Side-chain substitutions in a nanobody designed against a Sel1 repeat protein

The target is a Sel1 repeat family protein from Pseudomonas mangrovi, and the sequence used here may be only one domain of it. The site lies near its amino terminus, on helices and adjoining loop residues. The binder is a 121-residue nanobody, and both chains are numbered sequentially rather than by an antibody scheme. All structures and outcomes below are computed, not measured.

Target sequence: MRVALWLLDQPRIGQTMSVKRIAGHLLKTPARQGVVQAQARLGQLLCSDCDNQRDRRIGMQLLRQAARAGDRRASELALRLERKGSCREL

Starting nanobody: QVQLQESGGGLVQAGGSLRLSCAASGRTSSIDNMGWFRQAPGTEREFVAAIIWSSGSTYYADSVKGRFTISIDKAKNTVYLQMNSLKPEDTAVYYCAALVRLPDGSRETYWGQGTQVTVSS

Modelled complex:
């Protein structure tokens, strides 16, 4: 999990598809285990794929799970995505 | 708090090998992770490899997996990148990076100055 967050937090590098793929892979296990920060970050990544409706739906579920557990960024992202229906803010 | 010095870059023919080193100095007990990134002209800097300092666990970009190996020598506070089966598309400036815990509990990334790797066909 720590390496995934480190990669995603690099300016510009964190927005590349190569980094998003690696980080997404690394976040799956901790998200499945209930780690709230992993759920929020994986949810954000999956919602950012505008061309994949399945990933967006799963990502929104993860964001809502993290929001219910008290993650404020997940709460704000989930509300934005529901109101606008746009993934490009991510 | 941490200074990073890369070495080992140069010119090599396709199919060849090269070993990069990055020596860390300063408060090296605060390092969580180290890694290598690269940037070719006209492109964004991209991830190559990372290693967790405490456990030695390694991570690689798909484009280099099986050809590159990251390793550490804790006694020398040094991270290495062994690059085998080099291709012209590996040509880039290679940067060492470290994720460091600061005294206030926050984390910061420190970068080296870069070393040029050029792979001729």
């Amino acid at each position: 999990m720590r390496v995934a967050l480190w990669l995603l937090d690099q300016p510009r590098i964190g927005q590349t598809m190569s980094v998003k793929r690696i980080a997404g892979h690394l976040l799956k296990t901790p998200a499945r285990q209930g780690v709230v920060q992993a759920q929020a970050r994986l949810g954000q990544l999956l919602c950012s794929d505008c061309d994949n409706q399945r990933d967006r739906r799963i990502g929104m579920q993860l964001l809502r799970q993290a929001a219910r557990a008290g993650d404020r960024r997940a709460s704000e992202l989930a509300l934005r995505l529901e109101r606008k229906g746009s993934c490009r803010e991510l | 708090q941490v200074q990073l010095q890369e070495s080992g870059g140069g010119l090599v023919q396709a199919g060849g090998s090269l070993r990069l080193s990055c020596a860390a100095s300063g408060r090296t007990s605060s390092i969580d992770n180290m890694g290598w990134f690269r940037q070719a002209p006209g492109t964004e800097r991209e991830f190559v490899a990372a290693i967790i300092w405490s456990s030695g666990s390694t991570y690689y970009a798909d484009s280099v997996k099986g050809r590159f190996t990251i390793s550490i020598d804790k006694a020398k506070n040094t991270v290495y990148l062994q690059m085998n089966s080099l291709k012209p598309e590996d040509t880039a400036v290679y940067y060492c990076a470290a994720l460091v815990r600061l005294p206030d509990g926050s984390r910061e990334t420190y970068w080296g100055q870069g070393t040029q790797v050029t792979v001729s066909s």

In the starting model, the nanobody's three complementarity-determining regions (CDRs) meet target Arg2, Val3, Trp6, Gln10 and Leu26, while its framework covers Trp6, Leu7, Ile13 and Ile22. Each variant is made from, and compared with, the best design so far, called the template. Substitutions are always in the nanobody.

The first variant combines Asp32→Leu in CDR1 with Leu99→Glu in CDR3. Asp32 packs against target Arg2, and Leu99 against Arg2 and Trp6. The model suggests that the pair raises affinity, and this variant becomes the template. Leu32 only grazes Arg2, Glu99 stays on Trp6, and nanobody Thr109 gains packing against target Gln10. An acid may suit the surroundings of Arg2, but no salt bridge appears, and neither substitution can be credited alone.

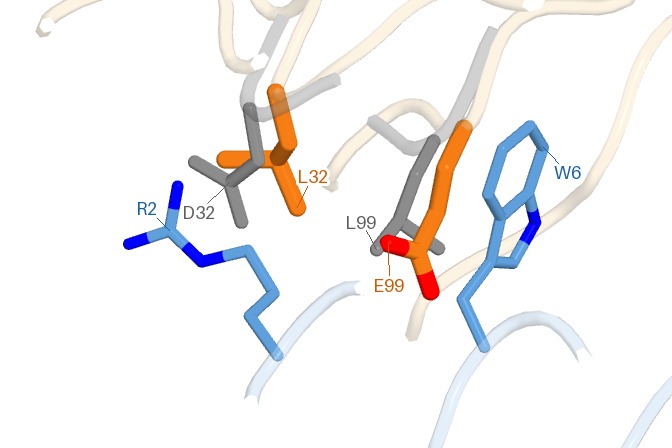
Leu99→Glu and Asp32→Leu beside target Arg2 and Trp6, with old side chains in gray, new ones in orange and target residues in blue. Here and below, any dashes link polar atoms that lie close in one sampled model; the text follows the consensus of the predictions, so the two can differ.

Gly35→Ala in CDR1 is paired with Arg101→Glu in CDR3. Gly35 scarcely reaches target Trp6, and Arg101 has no steady contact. The pair likely favors complex formation, and both substitutions are carried forward. Ala35 now packs on Trp6 as nanobody Phe37 leaves it, and nanobody Phe47 gains a backbone hydrogen bond to target Ser18. The added methyl group plausibly fills a small gap beside the indole ring, although Glu101, which also lacks steady contacts, could contribute indirectly.

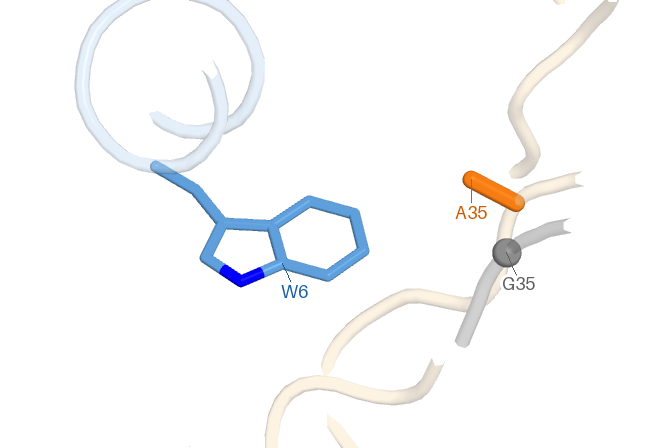
Gly35→Ala beside target Trp6.

The next variant carries Ala50→Ile in CDR2 with Glu99→Val and Thr109→Ser in CDR3. Ala50 brushes target Val3, Glu99 packs on Trp6, and Thr109 both packs against and hydrogen-bonds to Trp6 and Gln10. In the prediction, it performs far worse than the template. No reliable binding pose emerges, so the cause is uncertain: isoleucine may crowd Val3, while the other changes shorten two side chains around Trp6.

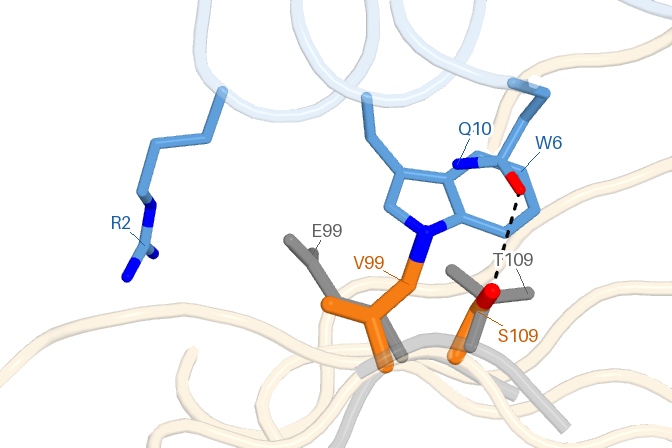
Thr109→Ser and Glu99→Val with target Arg2, Trp6 and Gln10.

Ala98→Phe and Glu99→Phe place two aromatic rings in CDR3, where Ala98 lightly touches target Trp6 and Glu99 packs against it. Predicted affinity falls. Phe98 finds no steady contact, and Phe99 remains on Trp6. Nanobody Asn33 and Phe37 gain contacts with Val3 and Trp6, respectively, but Thr109 loses its hydrogen bond and packing with Gln10. The added bulk may shift the loop away from that polar partner.

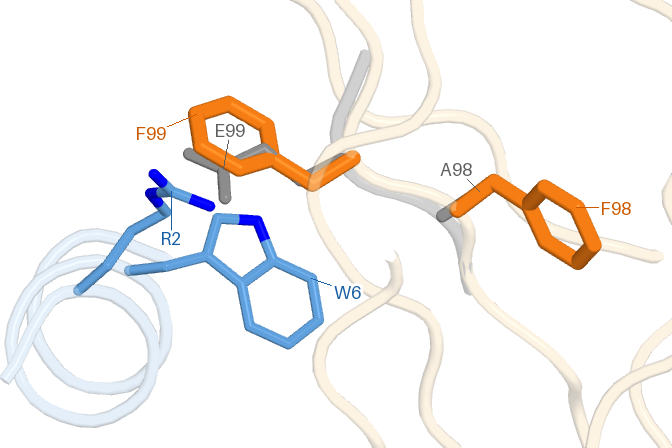
Glu99→Phe and Ala98→Phe near target Arg2 and Trp6.

Leu32→Asp and Ala35→Gly restore two starting residues, alongside Arg107→Tyr in CDR3. Leu32 grazes target Arg2, Ala35 packs on Trp6, and Arg107 lies close to the like charge of Arg2. The model suggests that these changes lower affinity. Tyr107 packs on Arg2, but position 35 loses its hold on Trp6. Among other shifts, the Phe47 backbone bond to target Ser18 and the Thr109 packing on Gln10 disappear. Undoing those earlier gains may explain the decline, leaving the effect of tyrosine unresolved.

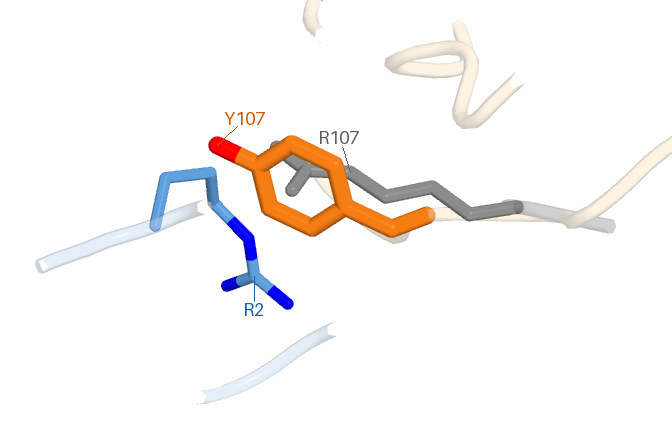
Arg107→Tyr beside target Arg2.

Glu99→Met, Arg107→Met and Thr109→Trp make CDR3 more hydrophobic, replacing the residues that rest on target Trp6, neighbor Arg2, and hydrogen-bond to Trp6 and Gln10, respectively. The combination likely disfavors complex formation strongly. The model cannot place the nanobody with confidence. Tryptophan lacks the threonine hydroxyl and is much larger, so it may not fit between Trp6 and Gln10, although the methionines could share responsibility.

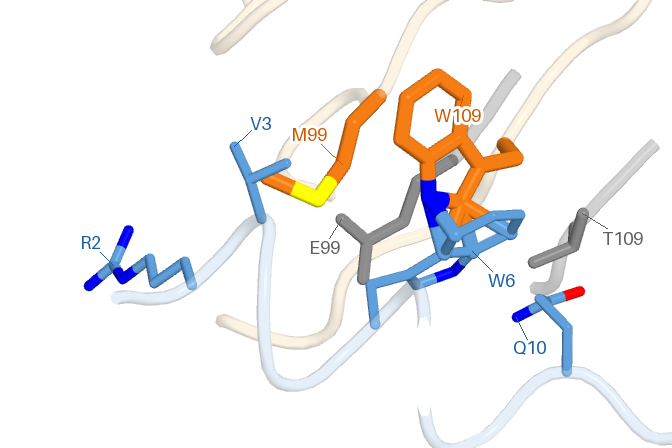
Thr109→Trp and Glu99→Met with target Arg2, Val3, Trp6 and Gln10.

Asn33→Lys in CDR1 is combined with Arg107→Ser. Asn33 packs on target Trp6, and Arg107 sits near Arg2. The computed performance is far below that of the template. Lys33 packs on Val3 and Trp6 but brings its own positive charge close to Arg2, while Ser107 makes no steady contact. Repulsion at position 33 and the loss of a long side chain at 107 are both possible causes.

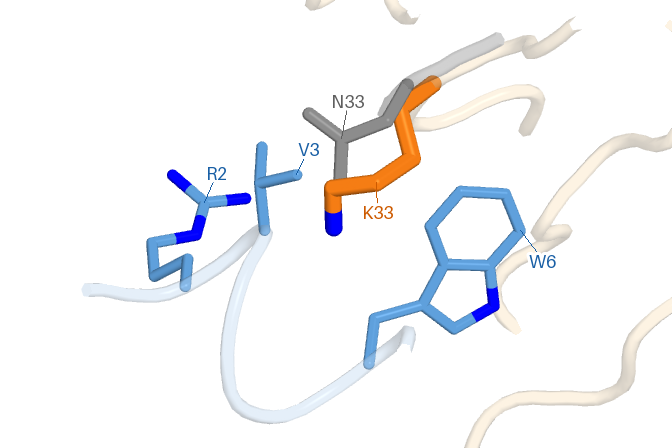
Asn33→Lys with target Arg2, Val3 and Trp6.

Ala97→Asp and Glu99→Val alter two CDR3 residues that both pack on target Trp6. Predicted affinity drops sharply. The nanobody adopts a different pose, in which Asp97 forms a salt bridge with target Arg83 and Val99 packs against the same residue. A carboxylate is probably hard to bury against the indole where alanine fits, and the new salt bridge evidently does not make up for the original interface.

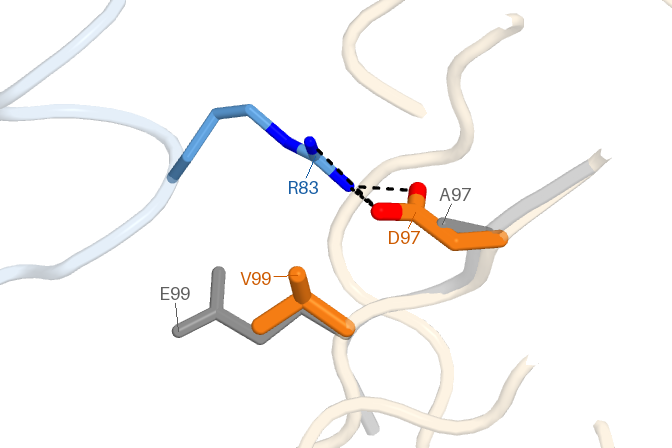
Ala97→Asp and Glu99→Val near target Arg83, with the previous binder superimposed on the new pose.

Tyr59→Trp in CDR2 accompanies Ala98→Leu and Glu99→Phe. Tyr59 packs on target Val3 and Leu26, Ala98 brushes Trp6, and Glu99 rests against it. The model suggests weaker binding. Trp59 keeps both tyrosine contacts, Leu98 has no steady partner, and Phe99 packs on Arg2 and Trp6, while nanobody Asn33 loses Trp6. Both variants with bulky residues at 98 and 99 decline, which points to CDR3 without clearing Trp59.

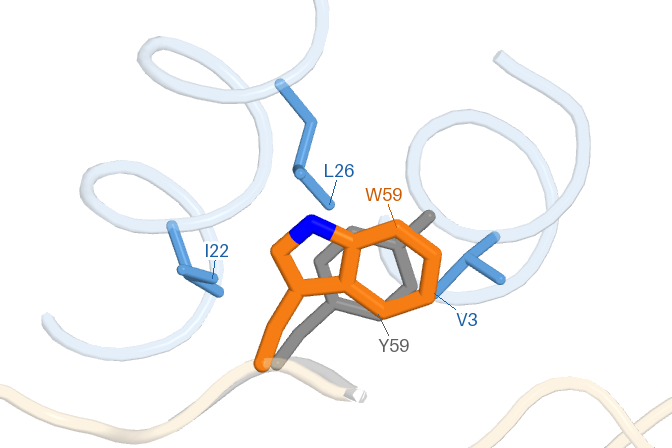
Tyr59→Trp with target Val3, Ile22 and Leu26.

Another variant combines Tyr59→Arg, Ala98→Ser and Arg107→Ile, at positions that cover target Val3 and Leu26, graze Trp6, and neighbor Arg2, respectively. Together they likely weigh heavily against complex formation. No dependable pose is obtained. Exchanging an aromatic ring for a flexible, charged side chain on a hydrophobic patch is a plausible cause, though it is not tested alone.

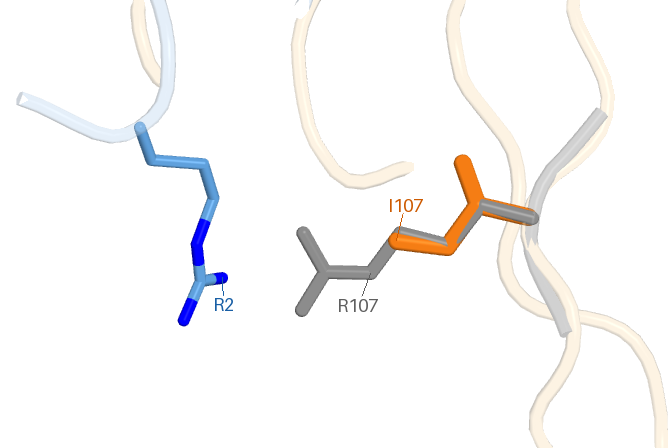
Arg107→Ile near target Arg2, with the variant superimposed on the template's pose.

Asn33→Gly, Ile52→Asn and Ala98→Val change one residue in each CDR. Asn33 packs on target Trp6, Ile52 packs on Val3, and Ala98 only brushes Trp6. This variant is predicted to outperform the template and replaces it. Gly33 and Val98 touch Trp6 lightly, Asn52 does the same with Arg2 and Val3, and framework Phe37 gains packing on target Val19. Less bulk at position 33 may let the framework settle against the target, but the three effects cannot be separated.

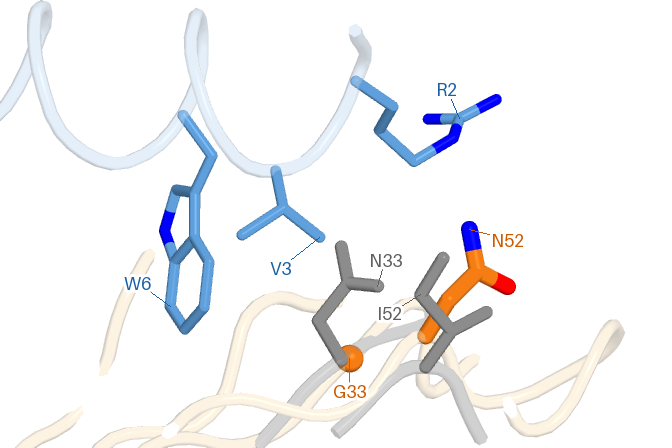
Asn33→Gly and Ile52→Asn with target Arg2, Val3 and Trp6.

Leu32→Phe, Tyr59→Phe and Val98→Ala follow. Leu32 and Val98 make marginal contact with target Arg2 and Trp6, respectively, and Tyr59 packs on Val3 and Leu26. Predicted affinity stays about level, and the template is retained. Phe32 packs on Arg2, Ala98 still grazes Trp6, and Phe59 preserves both tyrosine contacts. Unless opposing effects cancel, the hydroxyl at 59 is dispensable, and alanine serves about as well as valine at 98.

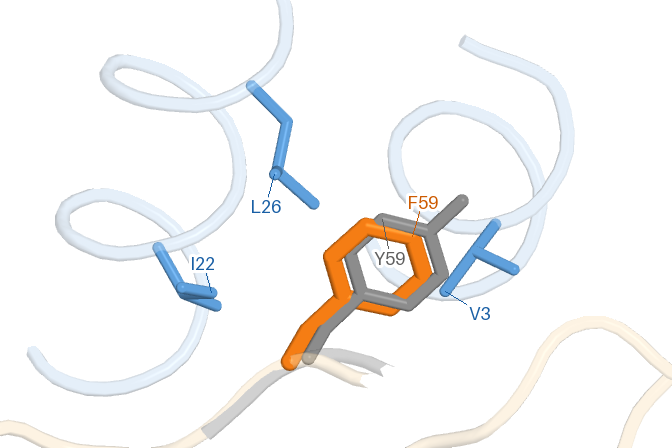
Tyr59→Phe with target Val3, Ile22 and Leu26.

Leu32→Met and Gly33→Asp are combined with Thr109→Ser. Leu32 and Gly33 barely reach target Arg2 and Trp6, respectively, whereas Thr109 packs against and hydrogen-bonds to Trp6 and Gln10. The model suggests that affinity decreases. Yet Arg2 gains packing and a backbone hydrogen bond from Met32, a salt bridge from Asp33 and a hydrogen bond from Asn52, and Asp33 also packs on Val3 and Trp6. Ser109 keeps both hydrogen bonds but loses the packing. The missing methyl group, or renewed bulk at 33, may outweigh polar contacts that must compete with water.

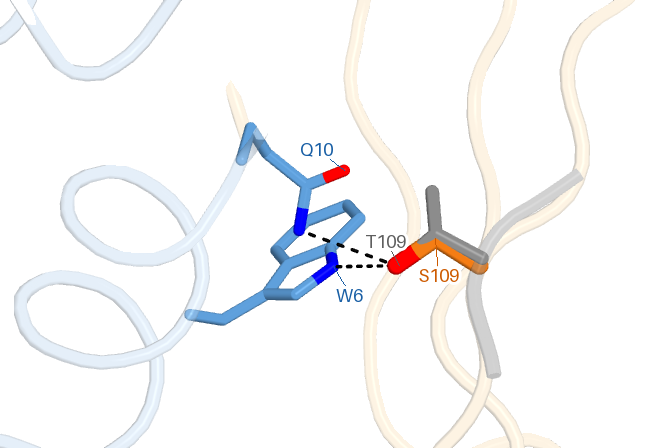
Thr109→Ser with target Trp6 and Gln10.

Leu32→Tyr and Tyr59→Ser replace a residue that grazes target Arg2 and one that covers Val3 and Leu26. The pair likely makes complex formation much less favorable. The model finds no convincing pose. Serine is probably too small and polar to cover the hydrophobic patch, although Tyr32 may also contribute.

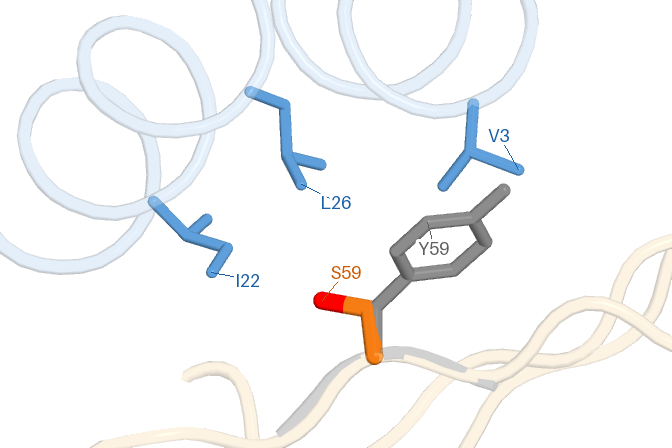
Tyr59→Ser with target Val3, Ile22 and Leu26, with the variant superimposed on the template's pose.

Tyr59→Arg is next paired with Arg107→Glu, changing the ring on target Val3 and Leu26 and reversing the charge beside Arg2. The variant's predicted performance is far worse than the template's. It yields no trustworthy pose, so any attraction between Glu107 and Arg2 goes unseen. As with the other nonaromatic replacements at 59, loss of the ring is a reasonable explanation, but Arg107 may matter too.

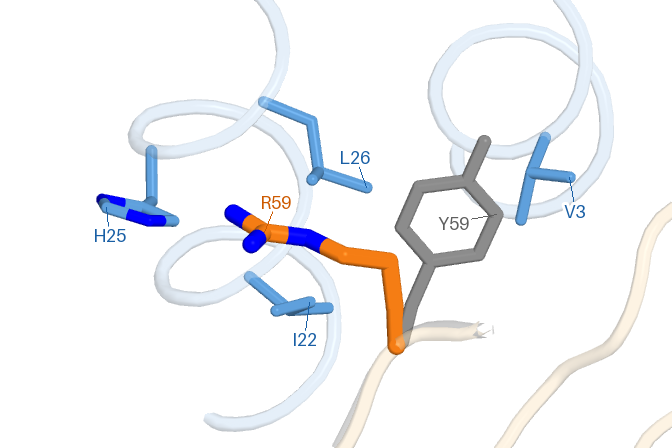
Tyr59→Arg with target Val3, Ile22, His25 and Leu26, with the variant superimposed on the template's pose.

Leu32→Tyr is also combined with Thr109→Leu. Leu32 lightly touches target Arg2, and Thr109 packs against and hydrogen-bonds to Trp6 and Gln10. Computed affinity falls steeply. No pose is well defined. Leucine cannot supply the side-chain hydrogen bonding of threonine, which may account for the result. However, both variants containing Tyr32 lose their pose, so that residue remains suspect even though phenylalanine appears tolerated there.

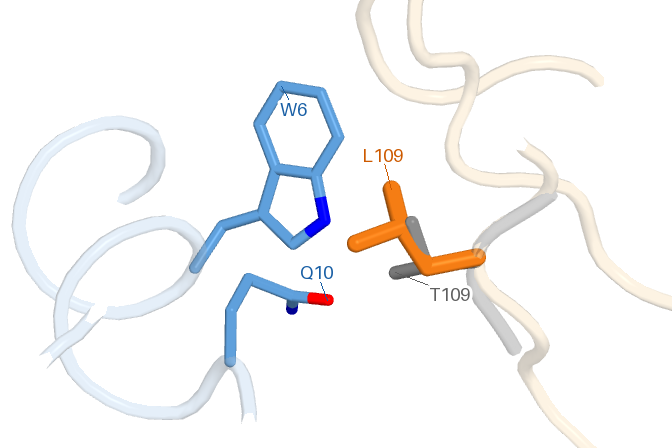
Thr109→Leu with target Trp6 and Gln10, with the variant superimposed on the template's pose.

The best design overall is the template carrying Asp32→Leu, Asn33→Gly, Gly35→Ala, Ile52→Asn, Ala98→Val, Leu99→Glu and Arg101→Glu. It is predicted to bind far better than the starting nanobody, although its modelled interface is only moderately confident.

Final nanobody: QVQLQESGGGLVQAGGSLRLSCAASGRTSSILGMAWFRQAPGTEREFVAAINWSSGSTYYADSVKGRFTISIDKAKNTVYLQMNSLKPEDTAVYYCAVEVELPDGSRETYWGQGTQVTVSS

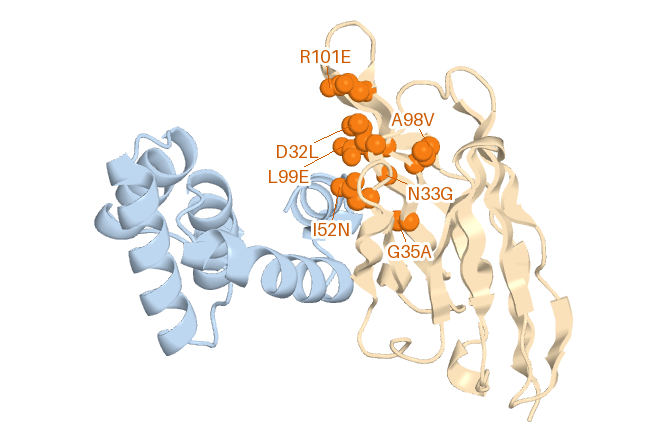
The final complex, with the target in pale blue, the nanobody in pale orange and side chains that differ from the start as orange spheres.

Because the substitutions come in groups, preferences at single positions remain inferences. The predictions favor a binder that closely surrounds target Trp6, with small alanines at 35 and 97, glutamate at 99, and threonine at 109 to provide both packing and hydrogen bonds to Trp6 and Gln10. They favor tyrosine or phenylalanine at 59 over target Val3 and Leu26, glycine at 33, and alanine or valine at 98. The framework, left unchanged throughout, supplies the rest: Phe37, Phe47 and Trp111 cover target Leu7, Ile13, Val19 and Ile22, Glu44 rests on Thr16, and Phe47 makes a backbone hydrogen bond to Ser18.

The predictions argue against charge at 33 or 97, bulky residues at 98, hydrophobic replacements for Glu99, and loss of the ring at 59 or the threonine at 109. Tyrosine at 32 also warrants caution. Extra contacts with target Arg2 bring no evident gain, and every variant that replaces Arg107 fares worse despite the like charges. In these models, a close fit around Trp6 and the neighboring hydrophobic surface appears to count for more than pairing with Arg2.